Antibody variants against Thermosynechococcus NdhS

This site on NdhS, subunit S of the Thermosynechococcus NADH dehydrogenase, poses a mixed chemical problem. Its strands and adjoining loops place hydrophobic side chains beside charges of both signs and exposed backbone groups, so a binder has to cover nonpolar surface while leaving polar atoms either paired or in water. The binder here is an antibody Fv, with residues numbered sequentially along each chain. All structures and binding effects below are predicted by computation, and none is measured.

Target sequence: MASDLIITILPGMTVKVTNPNDTYYQFQGIVQRVTDGKVAVLFEGGNWDKLVTFQASELEPVVSTPKKKAQAKK

Starting antibody: VH: QVQLVQSGAEVKKPGASVKVSCKASGYTFTSSLIHWVRQAPGQGLEWMGYILPVIGETNYHQNFKDRVTMTRDTSISTAYMELSRLRSDDTAVYYCARVDLETDNVFIMDPWGQGTTVTVSS VL: DIVMSQSPSSLSASVGDRVTITCKSSQSVTFKDFGTNELAWYQQKPGKSPKLLIYWADKLESGVPDRFSGSGSGTDFTLTISSLQPEDFATYYCQQYFARYTFGQGTKLEIK

Modelled complex:
Amino acid sequence: MASDLIITILPGMTVKVTNPNDTYYQFQGIVQRVTDGKVAVLFEGGNWDKLVTFQASELEPVVSTPKKKAQAKK
Amino acid sequence: QVQLVQSGAEVKKPGASVKVSCKASGYTFTSSLIHWVRQAPGQGLEWMGYILPVIGETNYHQNFKDRVTMTRDTSISTAYMELSRLRSDDTAVYYCARVDLETDNVFIMDPWGQGTTVTVSS
Amino acid sequence: DIVMSQSPSSLSASVGDRVTITCKSSQSVTFKDFGTNELAWYQQKPGKSPKLLIYWADKLESGVPDRFSGSGSGTDFTLTISSLQPEDFATYYCQQYFARYTFGQGTKLEIK
């Protein structure tokens, strides 16, 4: 399950854009929806949230994990 | 059956904190989001934020982010919402609600907990 | 936040009436990449938690009577009760889940 969690992008996760050619490269956002390999990511921007769709391969989870806390029995 | 059962009513003074629990049963707790929504007397529903129990990540509405902390204990399938620096206008019924992540493509709140009345008065 | 505005704020109607409640969002909640309207309708009776009626603007939740229906896209949405029953006395909320989550202010339906 840990490896599935790392590669499986779920709604509610914080993710980082890893496609260096994307306007949002290295920006972080929150996954709003996942369907058919498409991932909608919400970026907070001023007065209006930006919802942008990516392929899952263009994203990596940003898990705020002290490794000891993640191992300590969630 | 899927069920969310919340802790009992609380009476608090201004400046205190309250921590409401929400115990899930009948489904895989870590396959969901848990949302918190409040309702002041005679008022509408106000979304406060959510937690993703599988990894503990949270998303708070801007109005609450300085005062709210959402946590969970996956070993007992329980989510928590703590609101600090209470004021009288925090008097409300506080609901938890599930969004199931295992169903195709629907991100709606079902079911809701029974609600927890928090009264803040001097 | 996407602001959700319901109309009317309250209404009274008789059993058997056709009732229409509208919900307007401050921006489109139609998700073109998924082809879905990210809007739900909830019913709340006094002293009870909300109950889901409709999702994706027009899909009826299991167990909800078929006198309830939803329609709309983009920014304009409608909940219709085709023949009002006494148990439909409640407050109705629309909710968007396109970008975060917001509820409309509610429509209180009173049965005469």
């Amino acid at each position: 399950m840990a490896s599935d969690l790392i590669i499986t992008i779920l709604p509610g996760m914080t993710v980082k854009v890893t496609n260096p050619n994307d306007t949002y490269y290295q920006f972080q956002g929150i996954v709003q929806r996942v369907t058919d390999g498409k991932v909608a990511v919400l970026f907070e921007g001023g007065n209006w949230d930006k919802l942008v769709t990516f392929q899952a391969s263009e994203l990596e989870p940003v898990v705020s994990t002290p490794k000891k806390k993640a191992q300590a029995k969630k | 059956q899927v069920q969310l059962v919340q802790s009992g009513a609380e009476v608090k003074k201004p400046g205190a904190s309250v921590k409401v629990s929400c115990k899930a049963s009948g489904y895989t707790f870590t396959s969901s989001l848990i949302h918190w929504v409040r309702q002041a007397p005679g008022q509408g529903l106000e979304w406060m934020g959510y937690i993703l129990p599988v990894i503990g990540e949270t998303n708070y509405h801007q109005n609450f982010k300085d005062r709210v902390t959402m946590t969970r204990d996956t070993s007992i399938s329980t989510a928590y919402m703590e609101l600090s620096r209470l004021r009288s206008d925090d008097t409300a019924v506080y609901y938890c609600a599930r969004v199931d992540l295992e169903t195709d493509n629907v991100f709606i709140m079902d079911p809701w907990g029974q609600g927890t009345t928090v009264t803040v008065s001097s | 936040d996407i602001v959700m505005s319901q109309s009317p704020s309250s209404l009274s109607a008789s059993v058997g009436d056709r009732v229409t409640i509208t919900c307007k969002s401050s921006q489109s909640v139609t998700f073109k990449d998924f082809g879905t309207n990210e809007l739900a309708w909830y019913q709340q009776k006094p002293g009870k938690s909300p109950k889901l009626l409709i999702y994706w603007a027009d899909k009826l939740e299991s167990g909800v009577p078929d006198r309830f229906s939803g329609s709309g896209s983009g920014t304009d949405f409608t909940l219709t009760i085709s023949s009002l029953q006494p148990e439909d006395f409640a407050t109705y909320y629309c909710q968007q889940y396109f970008a975060r989550y917001t509820f409309g202010q509610g429509t209180k339906l009173e049965i005469k």

In the starting model, the heavy chain covers target Pro11 through Thr14 and reaches Ile30 and Arg33. The light chain lies across the strands that carry target Gln32, Arg33, Leu42 and Leu51. Each step is compared with the parent sequence, meaning the best design up to that point.

Step 1. Light-chain F34E puts an acid in CDR-L1, replacing a ring that rests against target Arg33, Thr35 and Lys38. Predicted binding is essentially unchanged, and the parent sequence stays. The glutamate hydrogen-bonds to target Thr35, which may offset the lost packing.

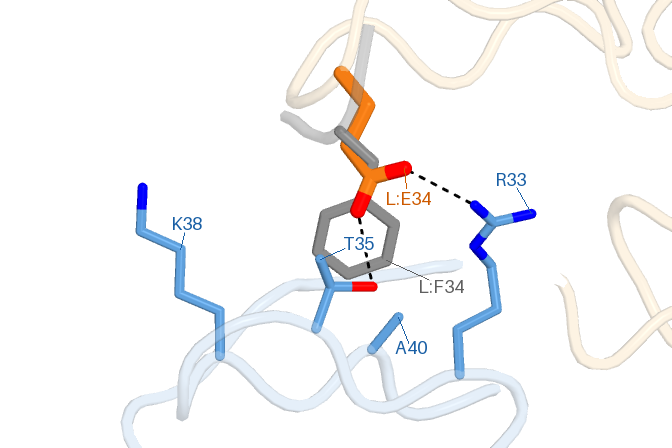
Light-chain F34E, with the old side chain in gray, the new one in orange, and target Arg33, Thr35, Lys38 and Ala40 in blue. Only one of the repeated predictions is pictured each time, with dashes for its possible hydrogen bonds; the text follows the consensus of the predictions, so the two can differ.

Step 2. Light-chain A99I enlarges a CDR-L3 alanine that only grazes target Gln32 and Leu42. The modelled interface improves, and the mutation is carried forward. Isoleucine lies against target Leu42 and Asp49, while light-chain Arg100 gives up its own contact with Leu42. The larger, branched side chain probably covers surface that a methyl group can hardly reach.

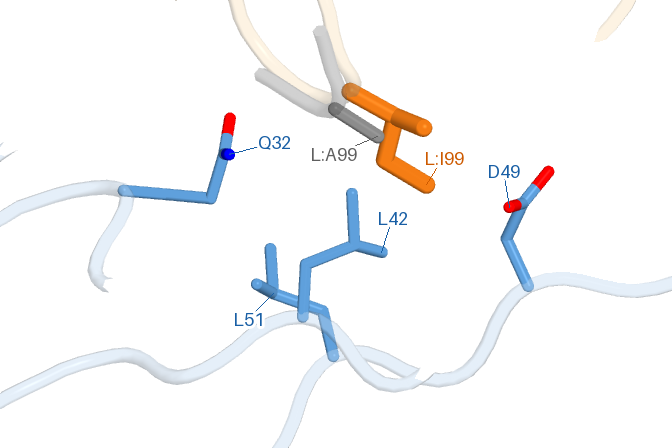
Light-chain A99I beside target Gln32, Leu42, Asp49 and Leu51.

Step 3. Light-chain F34Q replaces the ring lying along target Arg33, Thr35 and Lys38 with a neutral amide. The prediction hardly moves, so phenylalanine stays. Glutamine touches target Thr35 and hydrogen-bonds to it. Target Arg33 loses a hydrogen bond to light-chain Thr36 and gains one to the backbone of light-chain Tyr97, suggesting a roughly even exchange.

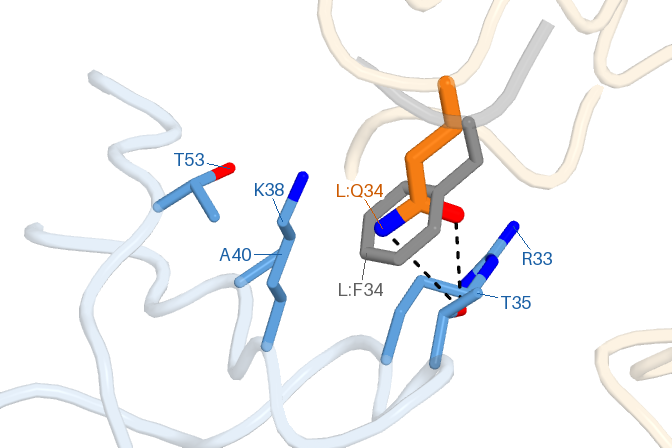
Light-chain F34Q with target Arg33, Thr35, Lys38 and Thr53.

Step 4. Heavy-chain E57D shortens a CDR-H2 glutamate that contacts target Met13 and hydrogen-bonds to both the backbone and side chain of Thr14. With it, light-chain E38Y replaces the CDR-L1 glutamate that forms a salt bridge with target Arg33. The pair is predicted to impair binding severely and is dropped. The antibody cannot be placed with confidence, so its new contacts are unknown. Shorter reach, lost charge pairing or the added ring could each contribute.

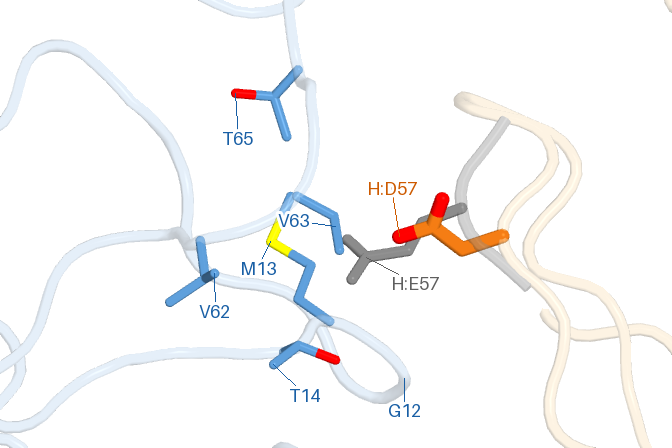
Heavy-chain E57D near target Gly12, Met13, Thr14 and Val63.

Step 5. Heavy-chain V106Q changes a CDR-H3 valine that has no consistent contact with the target. This is predicted to improve binding, and it joins the parent sequence. Glutamine meets target Pro11 and hydrogen-bonds to the backbone of Val34, so its length and polar tip plausibly explain the gain. Other heavy-chain contacts shift too: Asn59 engages target Gly12 and Ile30, while Asn105 releases target Thr35 and Phe107 leaves target Pro11.

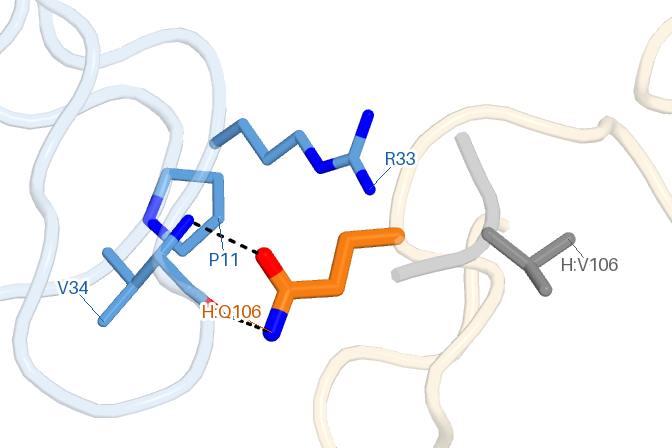
Heavy-chain V106Q with target Pro11, Arg33 and Val34.

Step 6. Light-chain F34Y adds a hydroxyl to the ring that touches target Arg33, Thr35 and Lys38. The modelled interface holds level, and the mutation is not kept. Tyrosine preserves those contacts, reaches target Thr53 and hydrogen-bonds to the Lys38 backbone, while light-chain Thr36 loses its bond to target Arg33. The new hydrogen bond may only repay the cost of taking the hydroxyl out of water.

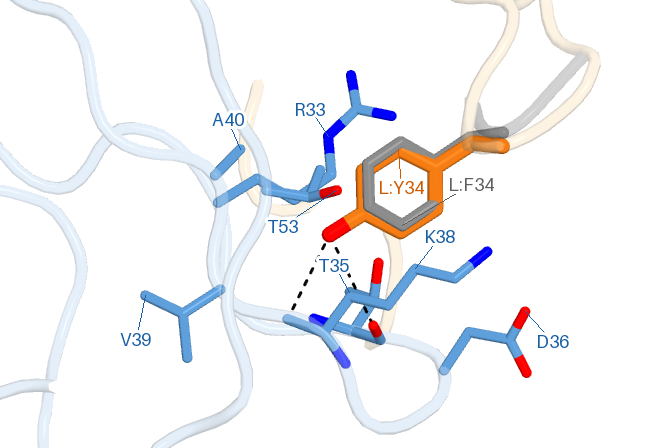
Light-chain F34Y among target Arg33, Thr35, Lys38 and Thr53.

Step 7. Heavy-chain L52N makes a CDR-H2 contact with target Met13 polar, and light-chain Y101I replaces a CDR-L3 tyrosine that brushes target Gln32. The modelled interface deteriorates, and neither is retained. The asparagine hydrogen-bonds to the backbone of target Pro11, while the isoleucine finds no lasting partner. Heavy-chain Glu57 also loses its contact with target Met13 and its bond to the Thr14 side chain. Uncovering the methionine is a likely cost, though the two mutations cannot be separated.

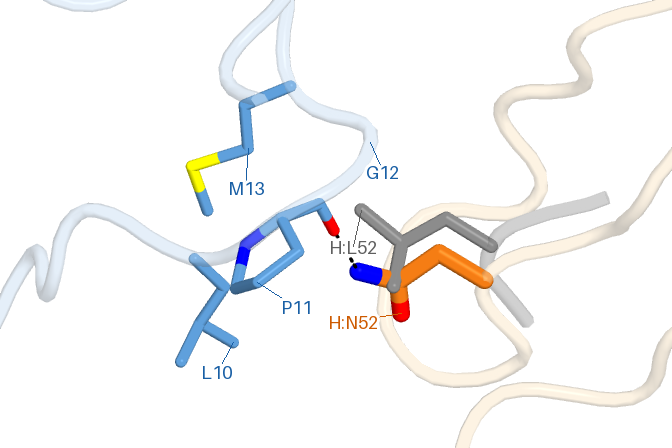
Heavy-chain L52N beside target Leu10, Pro11, Gly12 and Met13.

Step 8. Heavy-chain E57Q neutralizes the glutamate at target Met13 and Thr14, while light-chain F34D removes the ring from target Arg33, Thr35 and Lys38. Together they leave predicted binding about where it was, and the parent sequence stands. The glutamine keeps a hydrogen bond to the Thr14 side chain, and the aspartate forms a salt bridge with Arg33. Both may be tolerated, or a gain at one position may mask a loss at the other.

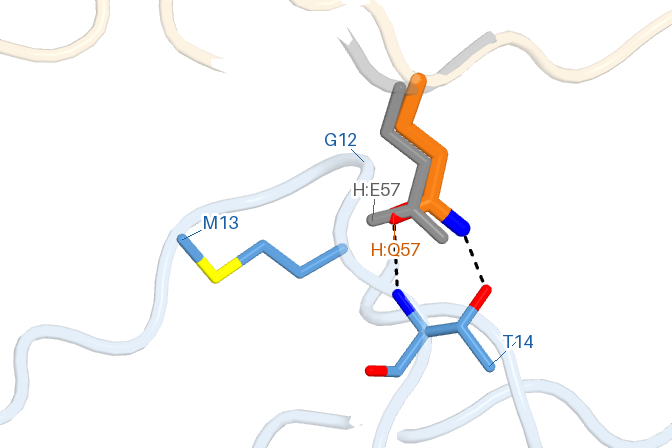
Heavy-chain E57Q with target Gly12, Met13 and Thr14.

Step 9. Heavy-chain I55V trims a CDR-H2 side chain that leans on target Met13. No appreciable change in binding is predicted, and valine is not adopted. It sits against target Thr65 and Pro66 instead, apparently trading one small patch of contact for another.

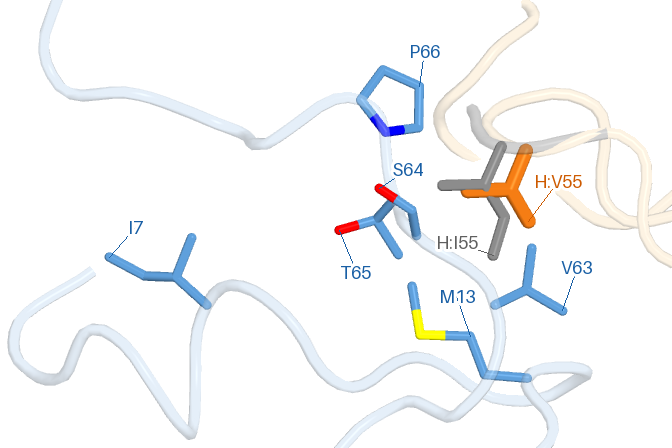
Heavy-chain I55V near target Met13, Val63, Thr65 and Pro66.

Step 10. Heavy-chain V54L lengthens a CDR-H2 residue that just reaches target Leu10, and light-chain E38F replaces the acidic partner of target Arg33. The modelled interface deteriorates sharply, and both are discarded. No reliable bound arrangement emerges. As in step 4, a ring takes the place of the salt-bridging glutamate, which casts suspicion on that change without clearing the leucine.

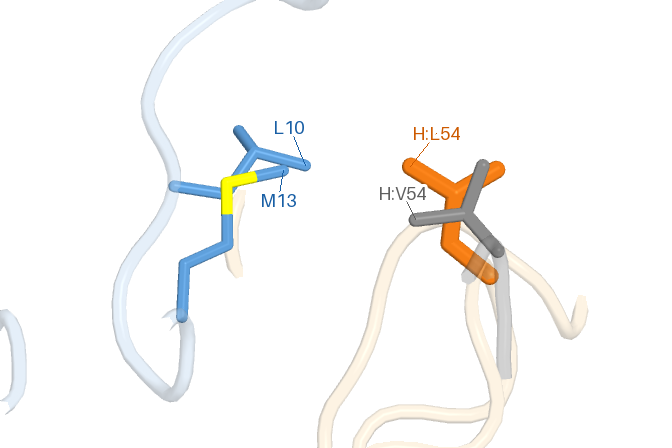
Heavy-chain V54L beside target Leu10 and Met13.

Step 11. Heavy-chain L52K introduces a positive charge where leucine touches target Met13. This single mutation is predicted to impair binding greatly, so leucine stays. The complex is too uncertain for contacts to be read. Lysine probably suits this largely nonpolar patch poorly, an inference consistent with the asparagine variant in step 7.

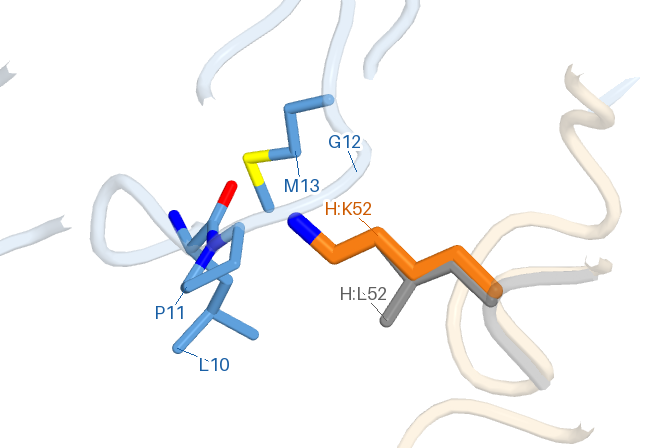
Heavy-chain L52K laid onto the pose of the parent sequence, with target Leu10, Pro11, Gly12 and Met13.

Step 12. Light-chain E38W and R100H alter salt-bridging residues of opposite sign: the glutamate pairs with target Arg33, and the CDR-L3 arginine with target Glu44 and Asp49. The modelled interface deteriorates greatly, and the pair is set aside. Tryptophan lies against target Arg33 and Leu51, and histidine hydrogen-bonds to Glu44, but the salt bridges are gone. Packing and a hydrogen bond appear to be poor substitutes for charge pairing here, although each mutation's share is unknown.

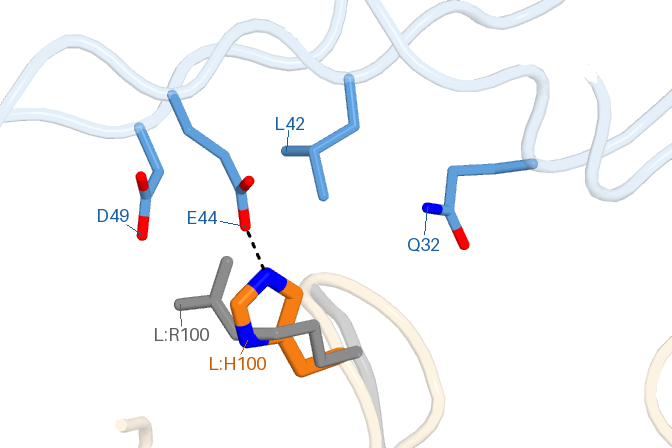
Light-chain R100H with target Gln32, Leu42, Glu44 and Asp49.

Step 13. Light-chain F98S exchanges the CDR-L3 ring covering target Leu51 for a small polar side chain. It is predicted to impair binding and is not carried forward. Serine makes only glancing contact with target Gln32 and Leu51, and heavy-chain Asn59 loses its hold on target Gly12 and Ile30. Reduced hydrophobic cover over Leu51 is the simplest explanation.

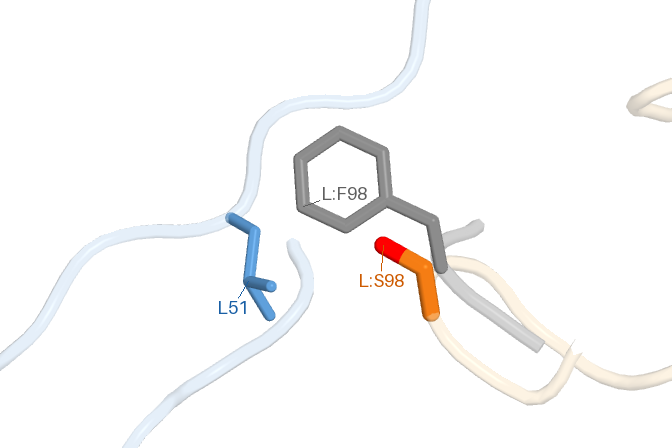
Light-chain F98S beside target Leu51.

Step 14. Heavy-chain Q106W puts an indole where glutamine meets target Pro11 and the Val34 backbone, and light-chain I99N puts an amide where isoleucine meets target Leu42 and Asp49. The combination is predicted to impair binding severely, and the parent sequence is retained. The model offers no trustworthy placement. Tryptophan may be too bulky and asparagine too polar, but either could account for the result.

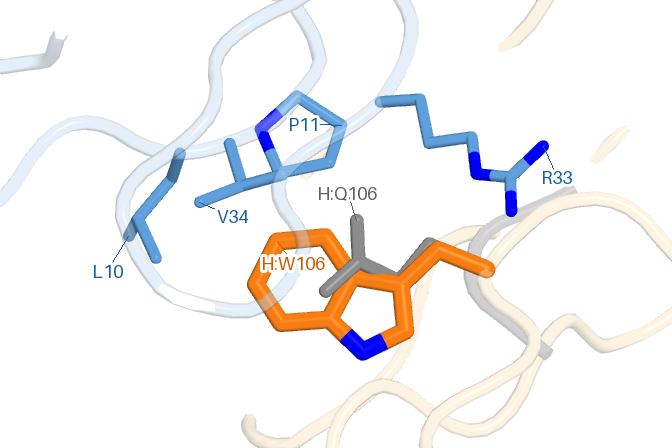
Heavy-chain Q106W near target Leu10, Pro11, Arg33 and Val34.

Step 15. Heavy-chain Y50N removes a CDR-H2 ring that sits over target Gly12. Computed binding is much the same, and tyrosine remains. Asparagine makes no persistent target contact, and heavy-chain Gln106 loses its bond to the target Val34 backbone. Heavy-chain Leu52 and Leu101 now reach target Leu10, which may compensate.

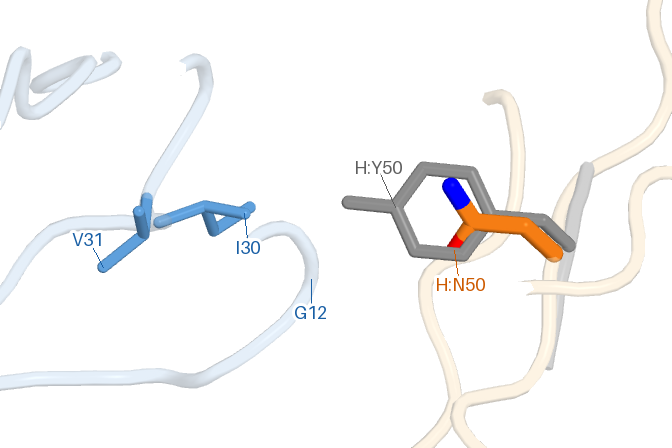
Heavy-chain Y50N with target Gly12, Ile30 and Val31.

Step 16. Heavy-chain I55N and F107N replace two hydrophobic residues, the isoleucine on target Met13 and a CDR-H3 phenylalanine that has no stable target contact in the parent sequence. The modelled interface improves, and both are kept. Asn107 hydrogen-bonds to the backbone of target Gln32, while Asn55 only skims target Met13 and the loop from Val63 to Pro66. Heavy-chain Glu57 also gains contact with target Val63. The new backbone bond is a plausible cause, but neither mutation is tested alone.

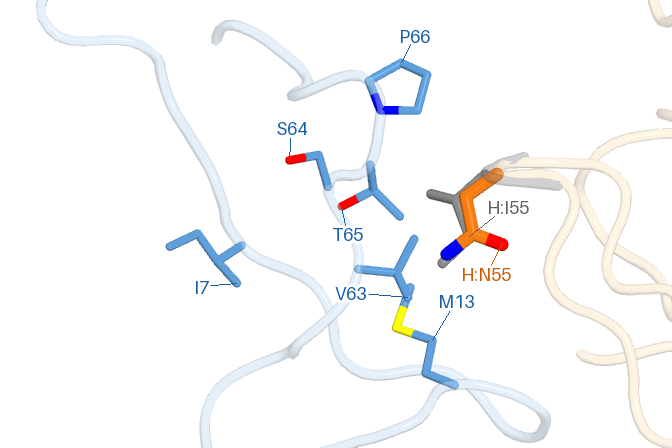
Heavy-chain I55N near target Met13, Val63, Ser64, Thr65 and Pro66.

Step 17. Heavy-chain Y50F takes the hydroxyl off the ring over target Gly12. The effect on predicted binding is negligible, and the parent sequence is unchanged. Phenylalanine covers the same glycine, suggesting that the hydroxyl contributes little.

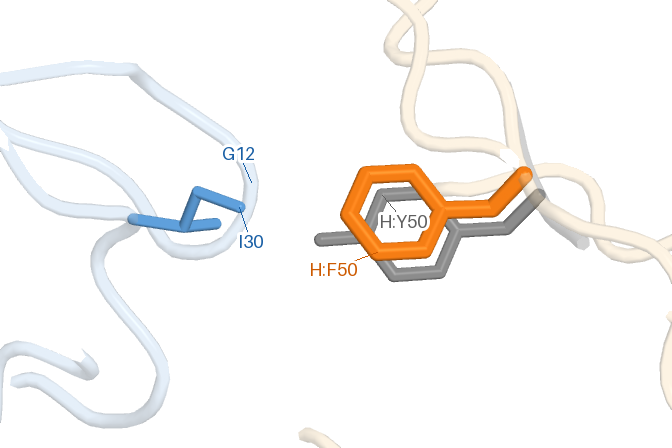
Heavy-chain Y50F beside target Gly12 and Ile30.

The best design in the series is that of step 16, which carries light-chain A99I and heavy-chain I55N, V106Q and F107N. Its predicted binding is far better than that of the starting antibody, and its interface is modelled with confidence.

Final antibody: VH: QVQLVQSGAEVKKPGASVKVSCKASGYTFTSSLIHWVRQAPGQGLEWMGYILPVNGETNYHQNFKDRVTMTRDTSISTAYMELSRLRSDDTAVYYCARVDLETDNQNIMDPWGQGTTVTVSS VL: DIVMSQSPSSLSASVGDRVTITCKSSQSVTFKDFGTNELAWYQQKPGKSPKLLIYWADKLESGVPDRFSGSGSGTDFTLTISSLQPEDFATYYCQQYFIRYTFGQGTKLEIK

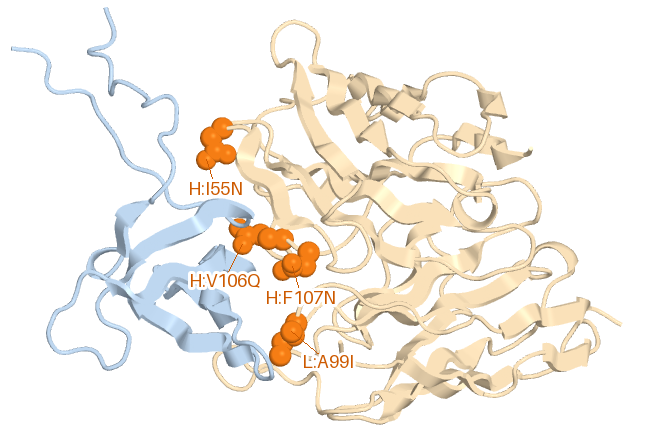
The whole final complex, with the target in pale blue, the antibody in pale orange and the side chains that differ from the start as orange spheres.

Against this target, the predictions favor complementary charges with hydrophobic cover beside them. The preferred charges are an acid at light-chain 38 facing target Arg33 and an arginine at light-chain 100 facing target Glu44 and Asp49, though the evidence for both comes from paired mutations. Single mutations support leucine at heavy-chain 52 on target Met13, phenylalanine at light-chain 98 on target Leu51, and isoleucine at light-chain 99 on target Leu42.

They also favor polar side chains that reach the target's backbone: glutamine at heavy-chain 106 for Val34 and, less certainly, asparagine at heavy-chain 107 for Gln32. At heavy-chain 57, glutamate or possibly glutamine serves target Thr14. Light-chain 34 and heavy-chain 50 and 55 are more permissive, accepting both polar and nonpolar residues.

The changes to avoid, according to the models, are an aromatic ring at light-chain 38, lysine and probably other polar residues at heavy-chain 52, and a small polar residue at light-chain 98. The same applies to a bulky ring at heavy-chain 106 combined with an amide at light-chain 99.